The nanobody described here covered a patch of a cupin domain-containing protein from Actinomycetes, made up of a strand near the target's C terminus, the loop that follows it, and the neighbouring N-terminal segment. All structures and binding effects are predictions, as none of these binders was ever made or assayed.

Target sequence: MRFTPGARTNWQSHAKGQVLYVTDGVGLVGTRDGEVVRITTGETVKCPAGEEHWHGATGTTPMAHIAMVVGDESGDGTAWLEPVTDDQYTAALATIGH

Starting nanobody: QVQLVESGGGLVQAGGSLRLSCAASGFTSGILTMAWYRQAPGKEREWVAAISIRLGITRYADSVKGRFTISRDNAKNTVYLQMNSLKPEDTAVYYCNVYYRDSGGELEYYWGQGTQVTVSA

Predicted complex (target, then binder):
């Protein structure tokens, strides 16, 4: 999955969690509590089961990652929720010094 | 080819109701979420409501909670925004938005052309 600068996912959750491995660039992961994690090439990030989060690139750099989710025969338990607002994204960038 | 068709906008008095519709077609890899945004004159576009297509989970901006309801027609990839108790502050162009996976597996947004809602005092 590839993100241009400023691009990000909708809010999402995964019933059994999600693992991200960053393959290029710099990005971030945000949560409903306002926590923000900067992610860079070569890093692995675990998103806890059931936690609503989003991820994307910074405003100035692209980002690419592999996403892995645990699923079963009925699916991977992913909920795709509402868009991340510009205010939420801007606040998240400020948290990591961008 | 992908297409969004919005309808249902118009002029209404404060306290009135309108129902917007958005019909999506041509999204072969599947739609993840459909949403409504709005943009008032001189303001930035803001998110209003969203529905998760597979699960039917709904989300609302605080400014519209309790007044607006988003829903989906399962058979047609059509979503509706029922807008009740309208206020002059709700005056805006309302845009339908589709969040989907393209043929290359990337997550993308697709925007409608918008429909005008005008709420008179």
């Amino acid at each position: 999955m590839r993100f241009t600068p400023g691009a990000r996912t909708n809010w999402q959750s995964h019933a059994k969690g999600q693992v991200l491995y960053v393959t290029d660039g710099v990005g971030l992961v945000g949560t409903r509590d306002g926590e923000v994690v900067r992610i860079t090439t070569g890093e692995t990030v675990k998103c806890p089961a059931g936690e609503e989060h989003w991820h994307g690139a910074t405003g100035t750099t692209p980002m690419a990652h592999i996403a892995m989710v645990v699923g079963d025969e009925s699916g991977d338990g992913t909920a795709w929720l509402e868009p991340v607002t510009d205010d939420q994204y801007t606040a998240a960038l400020a948290t990591i010094g961008h | 080819q992908v297409q969004l068709v919005e309808s249902g906008g118009g002029l209404v008095q404060a306290g009135g109701s309108l129902r917007l519709s958005c019909a999506a077609s041509g999204f072969t890899s599947g739609i993840l979420t459909m949403a409504w945004y709005r943009q008032a004159p001189g303001k930035e576009r803001e998110w209003v409501a969203a529905i998760s297509i597979r699960l039917g989970i709904t989300r609302y901006a605080d400014s519209v909670k309790g007044r607006f309801t988003i829903s989906r027609d399962n058979a047609k990839n059509t979503v509706y925004l029922q807008m009740n108790s309208l206020k002059p502050e709700d005056t805006a162009v309302y845009y339908c938005n589709v969040y989907y996976r393209d043929s290359g597996g990337e997550l993308e947004y697709y925007w409608g052309q918008g429909t005008q809602v005008t709420v008179s005092a």

Residues are numbered sequentially along each chain, not by an antibody scheme. In the starting model, CDR1 and CDR2 lay along the target strand from Thr78 to Glu82, framework residues covered the loop beyond it, and CDR3 reached the N-terminal segment. Each mutant was built on the best design so far, called the working design, and compared with it.

## Mutant 1: positions 99 and 106

Tyr99Arg/Glu106Gly came out far behind in the prediction. In CDR3, Tyr99 had rested against target Thr9, Asn10 and Trp80 and hydrogen-bonded to the Asn10 backbone. Glu106 had touched target Met1 and bonded to the Arg2 backbone. The mutant could not be placed reliably, so its contacts are unknown and neither mutation can be singled out.

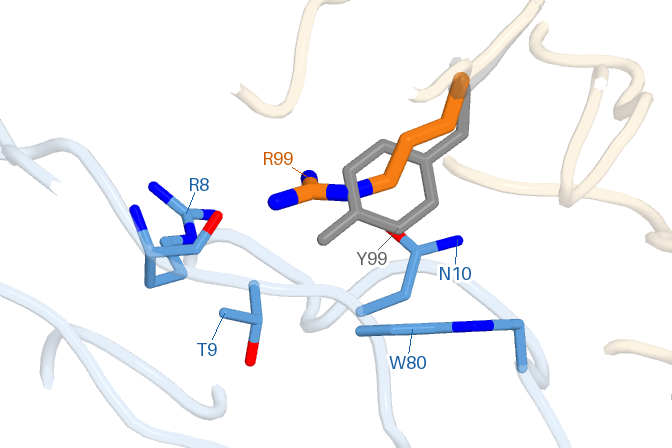
Tyr99Arg laid onto the earlier pose, with the old side chain gray, the new one orange, and target Arg8, Thr9, Asn10 and Trp80 blue. Only one of the repeated predictions is pictured each time, with dashes for its possible hydrogen bonds; the description keeps to bonds found in a majority of the models.

## Mutant 2: positions 32 and 99

With Leu32Val/Tyr99Asn, the modelled interface deteriorated sharply, and no dependable pose emerged. Leu32 in CDR1 and Tyr99 had both leaned on target Trp80. Shrinking them together probably left its large indole ring poorly covered.

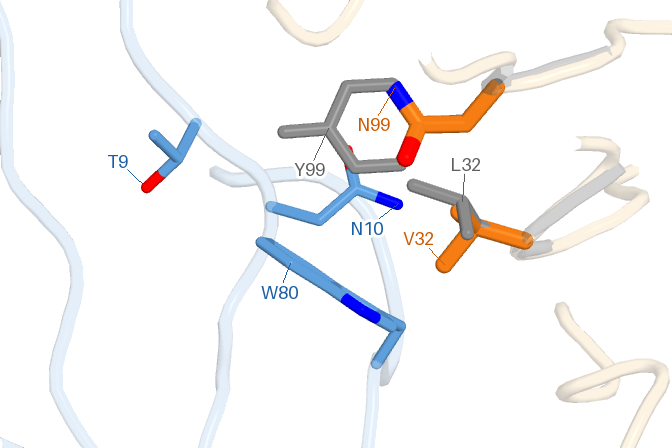
Tyr99Asn and Leu32Val superposed on the earlier pose, near target Thr9, Asn10 and Trp80.

## Mutant 3: positions 32 and 52

Predicted affinity was much lower for Leu32Val/Ser52Ile, whose placement was uncertain. Ser52 in CDR2 had hydrogen-bonded to the backbone of target Trp80. Isoleucine has no hydroxyl for that bond, and valine may have fallen short of the ring that Leu32 reached.

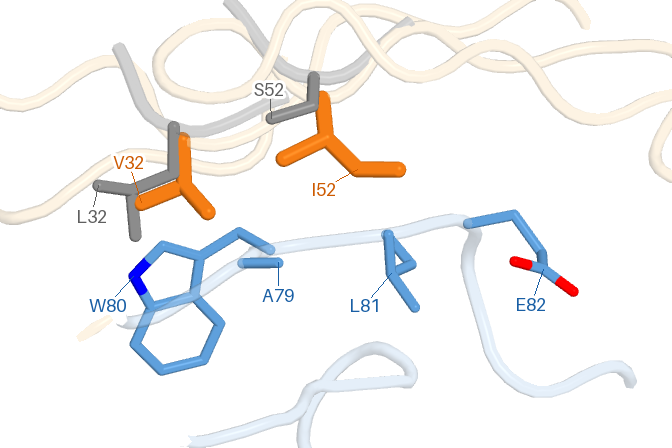
Ser52Ile and Leu32Val on the earlier pose, beside target Ala79 to Glu82.

## Mutant 4: positions 32 and 52

Leu32Tyr/Ser52Met also fell far behind in the prediction, without a trustworthy pose. Both of the nanobody's residues grew where they had met target Trp80. Crowding and the loss of the serine hydroxyl are both plausible causes.

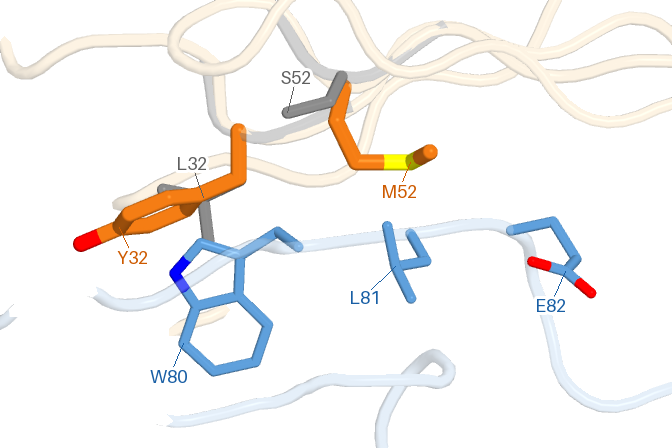
Ser52Met and Leu32Tyr on the earlier pose, beside target Trp80, Leu81 and Glu82.

## Mutant 5: positions 55 and 99

The modelled interface deteriorated greatly with Leu55Met/Tyr99Ile, and the binding position was unresolved. Leu55 in CDR2 had covered target Ala79. Both replacements were hydrophobic, but branched isoleucine may have been a poor substitute for a flat ring against target Thr9, Asn10 and Trp80.

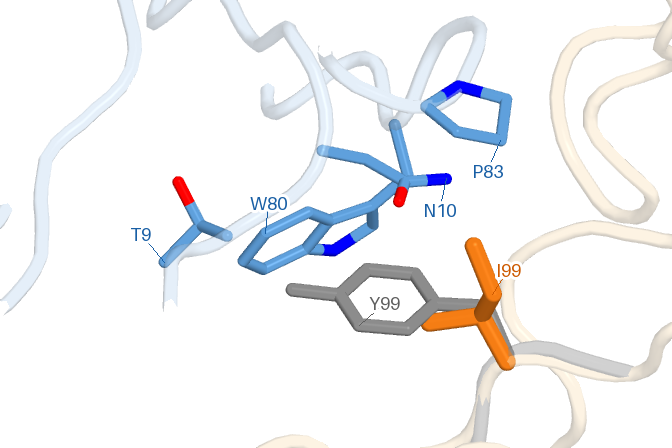
Tyr99Ile on the earlier pose, with target Thr9, Asn10, Trp80 and Pro83.

## Mutant 6: positions 32 and 52

For Leu32Trp/Ser52Thr, predicted affinity was far lower, again with no reliable placement. Threonine retains a hydroxyl but adds a methyl group close to the target's Trp80 backbone, while tryptophan is much bulkier than the nanobody's Leu32. Either could have disrupted the fit.

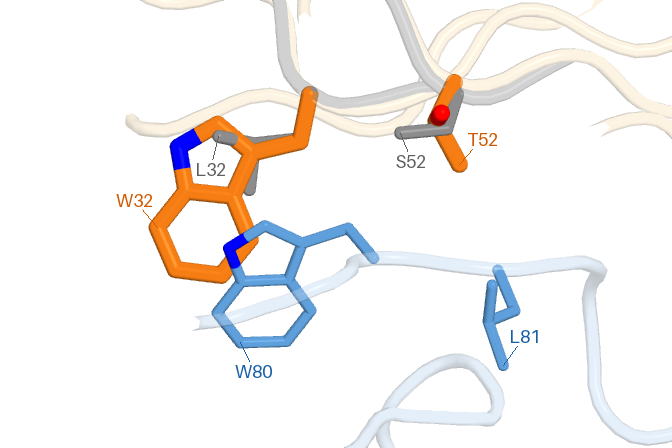
Leu32Trp and Ser52Thr on the earlier pose, next to target Trp80 and Leu81.

## Mutant 7: positions 106 and 109

Glu106Asp/Tyr109Arg came out ahead in the prediction and became the working design. In CDR3, Tyr109 had hydrogen-bonded to target Asn10. Arg109 kept a bond to that residue and added one to the target's Arg8 backbone, as suits a long side chain with several donors. The shorter Asp106 lost steady contact with target Met1 and Arg2. The contacts point to the arginine as the source of the gain, although it was not introduced alone.

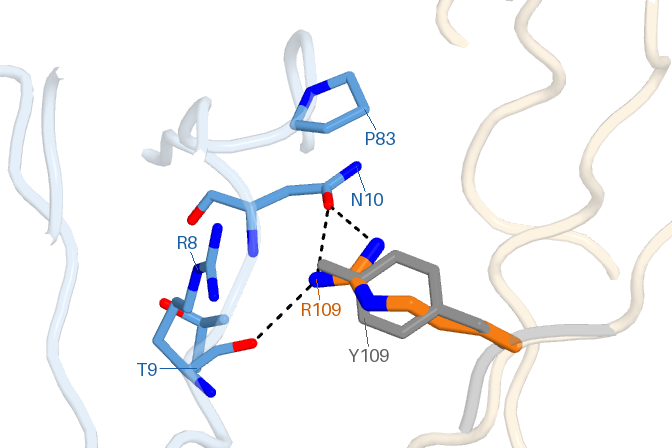
Tyr109Arg with target Arg8, Thr9, Asn10 and Pro83.

## Mutant 8: position 99

The modelled interface improved with Tyr99Phe, which was carried forward alongside Asp106 and Arg109. Phenylalanine gave up the hydrogen bond to the target's Asn10 backbone but stayed against Thr9, Asn10 and Trp80. The nanobody's Leu107 also gained contact with target Thr9. The ring apparently mattered more than the hydroxyl, whose removal may have let CDR3 settle more closely.

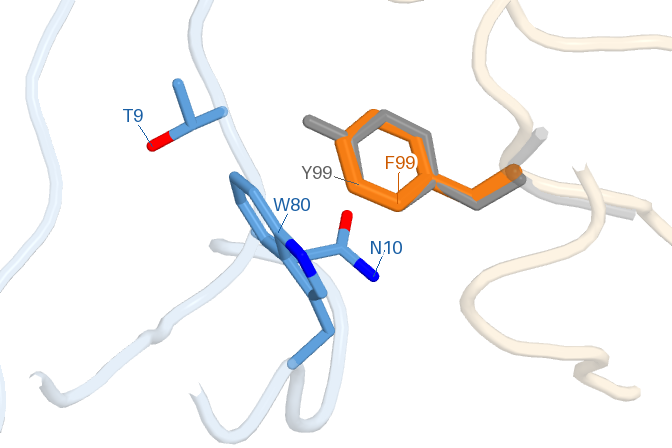
Tyr99Phe with target Thr9, Asn10 and Trp80.

## Mutant 9: positions 52 and 59

Ser52Thr/Arg59His was far behind in the prediction and yielded no convincing pose. Arg59 in CDR2 had formed salt bridges with target Glu52 and Glu82. Histidine, shorter and mostly neutral, was unlikely to replace them, though the added methyl beside the target's Trp80 backbone may also have contributed.

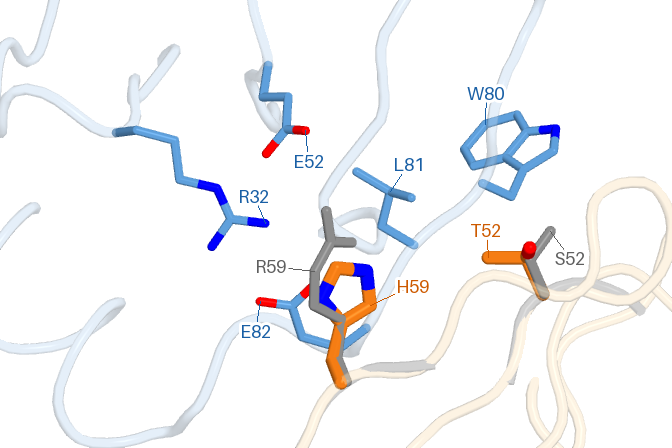
Arg59His and Ser52Thr on the earlier pose, with target Arg32, Glu52, Trp80, Leu81 and Glu82.

## Mutant 10: position 99

Phe99Val alone made predicted affinity much lower and left the pose uncertain. Valine is hydrophobic but probably too small to span target Thr9, Asn10 and Trp80 as the ring had. This fitted the earlier losses in double mutants that lacked an aromatic residue here.

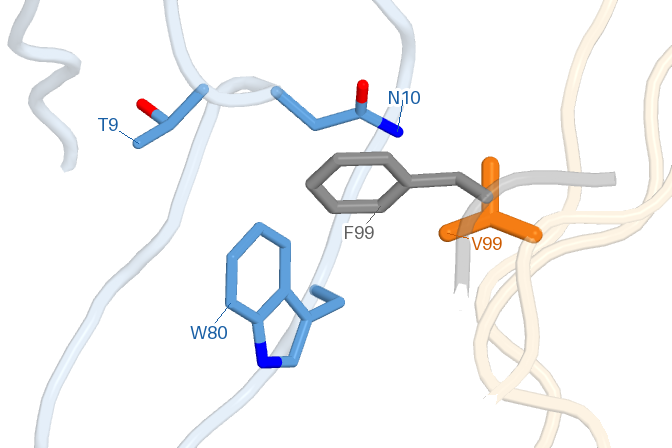
Phe99Val with target Thr9, Asn10 and Trp80.

## Mutant 11: positions 55 and 106

Leu55Asn/Asp106Glu left the prediction about level, and the working design was kept. Glu106 regained contact with target Met1 and the bond to the Arg2 backbone, whereas polar Asn55 only grazed target Ala79. The nanobody's Thr33 traded close contact with target Trp80 and Leu81 for a bond to the Leu81 backbone. These shifts may have cancelled, or each may have mattered little.

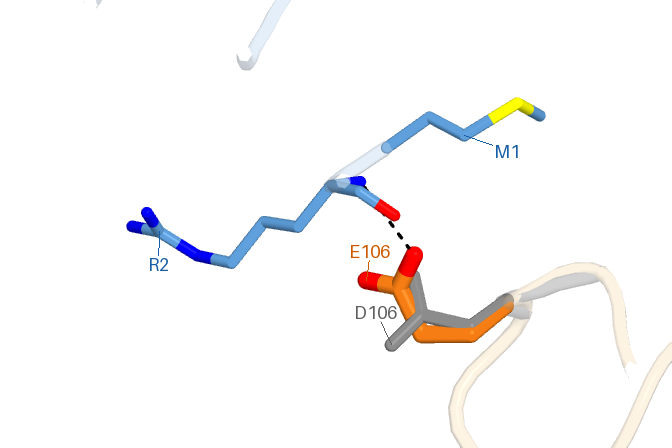
Asp106Glu with target Met1 and Arg2.

## Mutant 12: position 59

With Arg59Leu, the modelled interface deteriorated severely. Leucine lay against target Leu81 and Glu82 but could form neither salt bridge, to Glu52 or to Glu82. The nanobody's Thr33 and Trp47 also lost contact with target Leu81 and Thr85, respectively. Pairing with two glutamates seemingly outweighed any repulsion between Arg59 and the target's nearby Arg32.

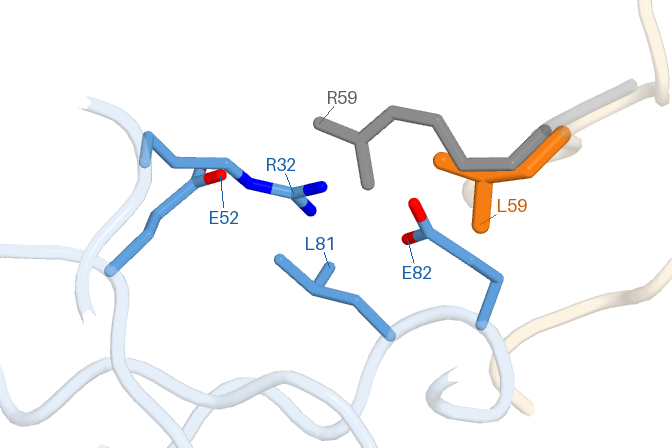
Arg59Leu with target Arg32, Glu52, Leu81 and Glu82.

## Mutant 13: positions 57 and 107

Predicted affinity dropped far lower with Ile57Val/Leu107Thr. In CDR2, Val57 still met target Leu81, as isoleucine had. Leu107 had fitted against target Met1, Thr9 and Trp80, but the smaller, more polar threonine merely brushed Met1 and Phe3. That lost hydrophobic contact is the likelier cause, although the two mutations were not separated.

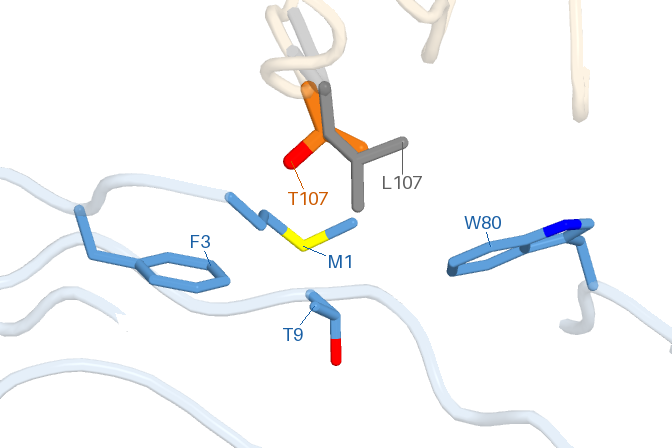
Leu107Thr with target Met1, Phe3, Thr9 and Trp80.

## Mutant 14: position 109

Arg109Lys finished far behind in the prediction. Lysine lost the hydrogen bonds to target Asn10 and the Arg8 backbone, and only skimmed Asn10 and Pro83. The nanobody's Thr33 gained a bond to the target's Leu81 backbone but lost its bond to Asn10 and its close fit against Trp80 and Leu81. Since the charge was unchanged, arginine's reach and hydrogen-bond geometry were probably what counted.

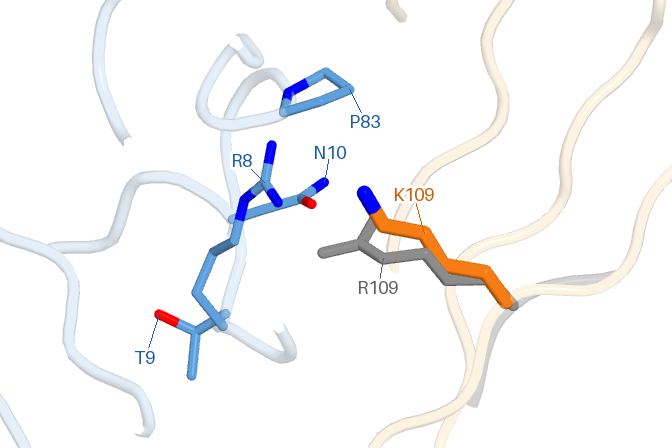
Arg109Lys with target Arg8, Thr9, Asn10 and Pro83.

## Mutant 15: position 52

The modelled interface deteriorated heavily with Ser52His, and no credible pose remained. Histidine can form hydrogen bonds, but its ring was probably too large for the space from which serine reached the target's Trp80 backbone.

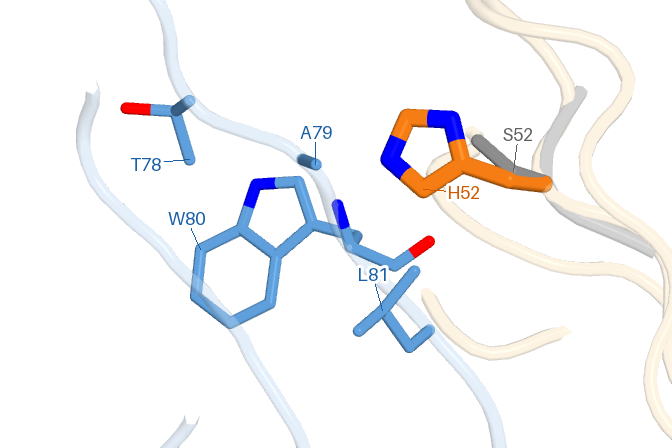
Ser52His on the earlier pose, along target Thr78 to Leu81.

## Mutant 16: positions 54 and 99

Arg54Ala/Phe99Arg had much lower predicted affinity and could not be positioned reliably. Alanine removed the CDR2 side chain that had bonded to the target's Thr78 backbone, while arginine put a flexible, charged group where the ring had met target Trp80. Losing the ring may have been enough, so the worth of Arg54 stayed unclear.

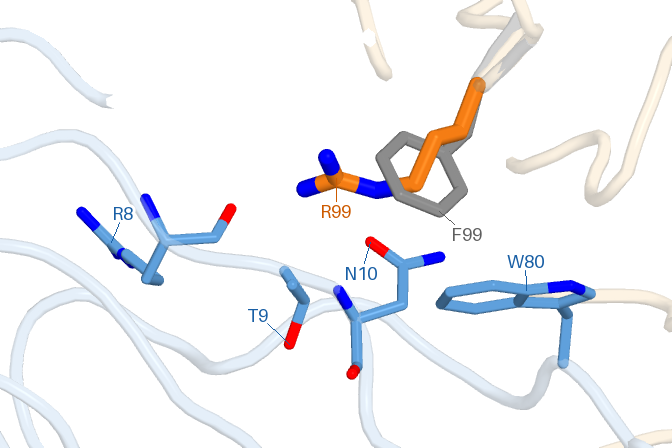
Phe99Arg on the earlier pose, with target Arg8, Thr9, Asn10 and Trp80.

## Mutant 17: position 52

On its own, Ser52Ile came out far behind in the prediction, with its placement unresolved. It added bulk and removed the hydroxyl that bonded to the target's Trp80 backbone. This suggests that it could have accounted for the loss in mutant 3 without Leu32Val.

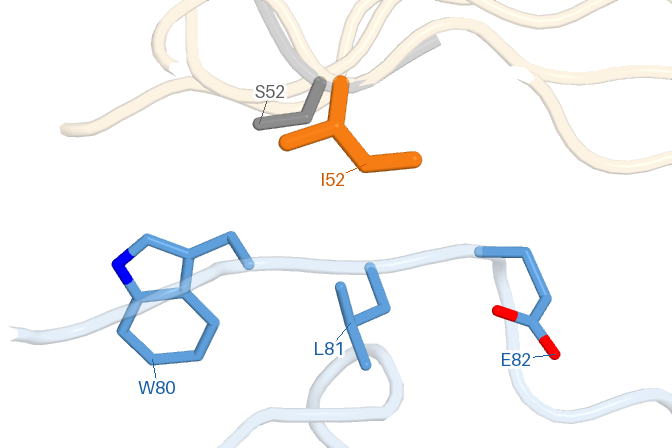
Ser52Ile on the earlier pose, beside target Trp80, Leu81 and Glu82.

## The resulting design

The best design overall was mutant 8, carrying Tyr99Phe/Glu106Asp/Tyr109Arg. It came out far ahead of the starting nanobody in the prediction, and its interface was modelled with confidence.

Final sequence: QVQLVESGGGLVQAGGSLRLSCAASGFTSGILTMAWYRQAPGKEREWVAAISIRLGITRYADSVKGRFTISRDNAKNTVYLQMNSLKPEDTAVYYCNVFYRDSGGDLERYWGQGTQVTVSA

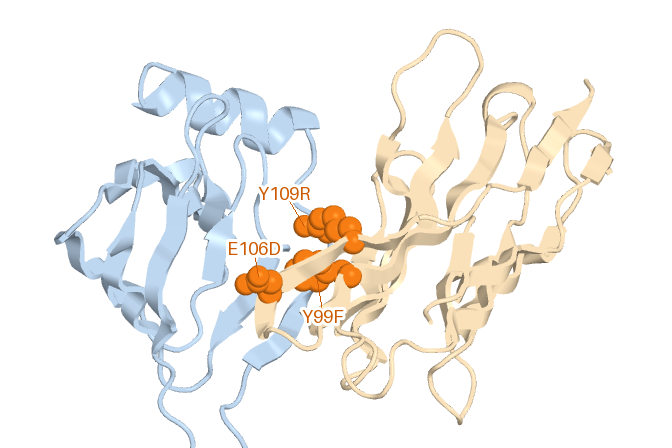
The final complex, with the target pale blue, the nanobody pale orange, and side chains that differ from the start as orange spheres.

## What the target wants

The predictions favored enclosing target Trp80 and bonding to the backbone around it. At nanobody position 99 they favored an aromatic ring, phenylalanine above tyrosine, against target Thr9, Asn10 and Trp80. At 52 they favored the small, hydrogen-bonding serine, as every mutant with a larger residue there fared much worse.

Arginine was preferred at two nanobody positions: at 59, to pair with target Glu52 and Glu82, and at 109, to bond to target Asn10 and the Arg8 backbone. Leucine at 107 appeared useful for covering target Met1, Thr9 and Trp80. The nanobody's Leu32, Arg54 and Ile57 were never changed alone, so their importance remained uncertain, while positions 55 and 106 looked more tolerant.

The predictions argued against bulk at nanobody position 52, non-aromatic residues at 99, loss of the positive charge at 59, and treating lysine as a substitute for arginine at 109.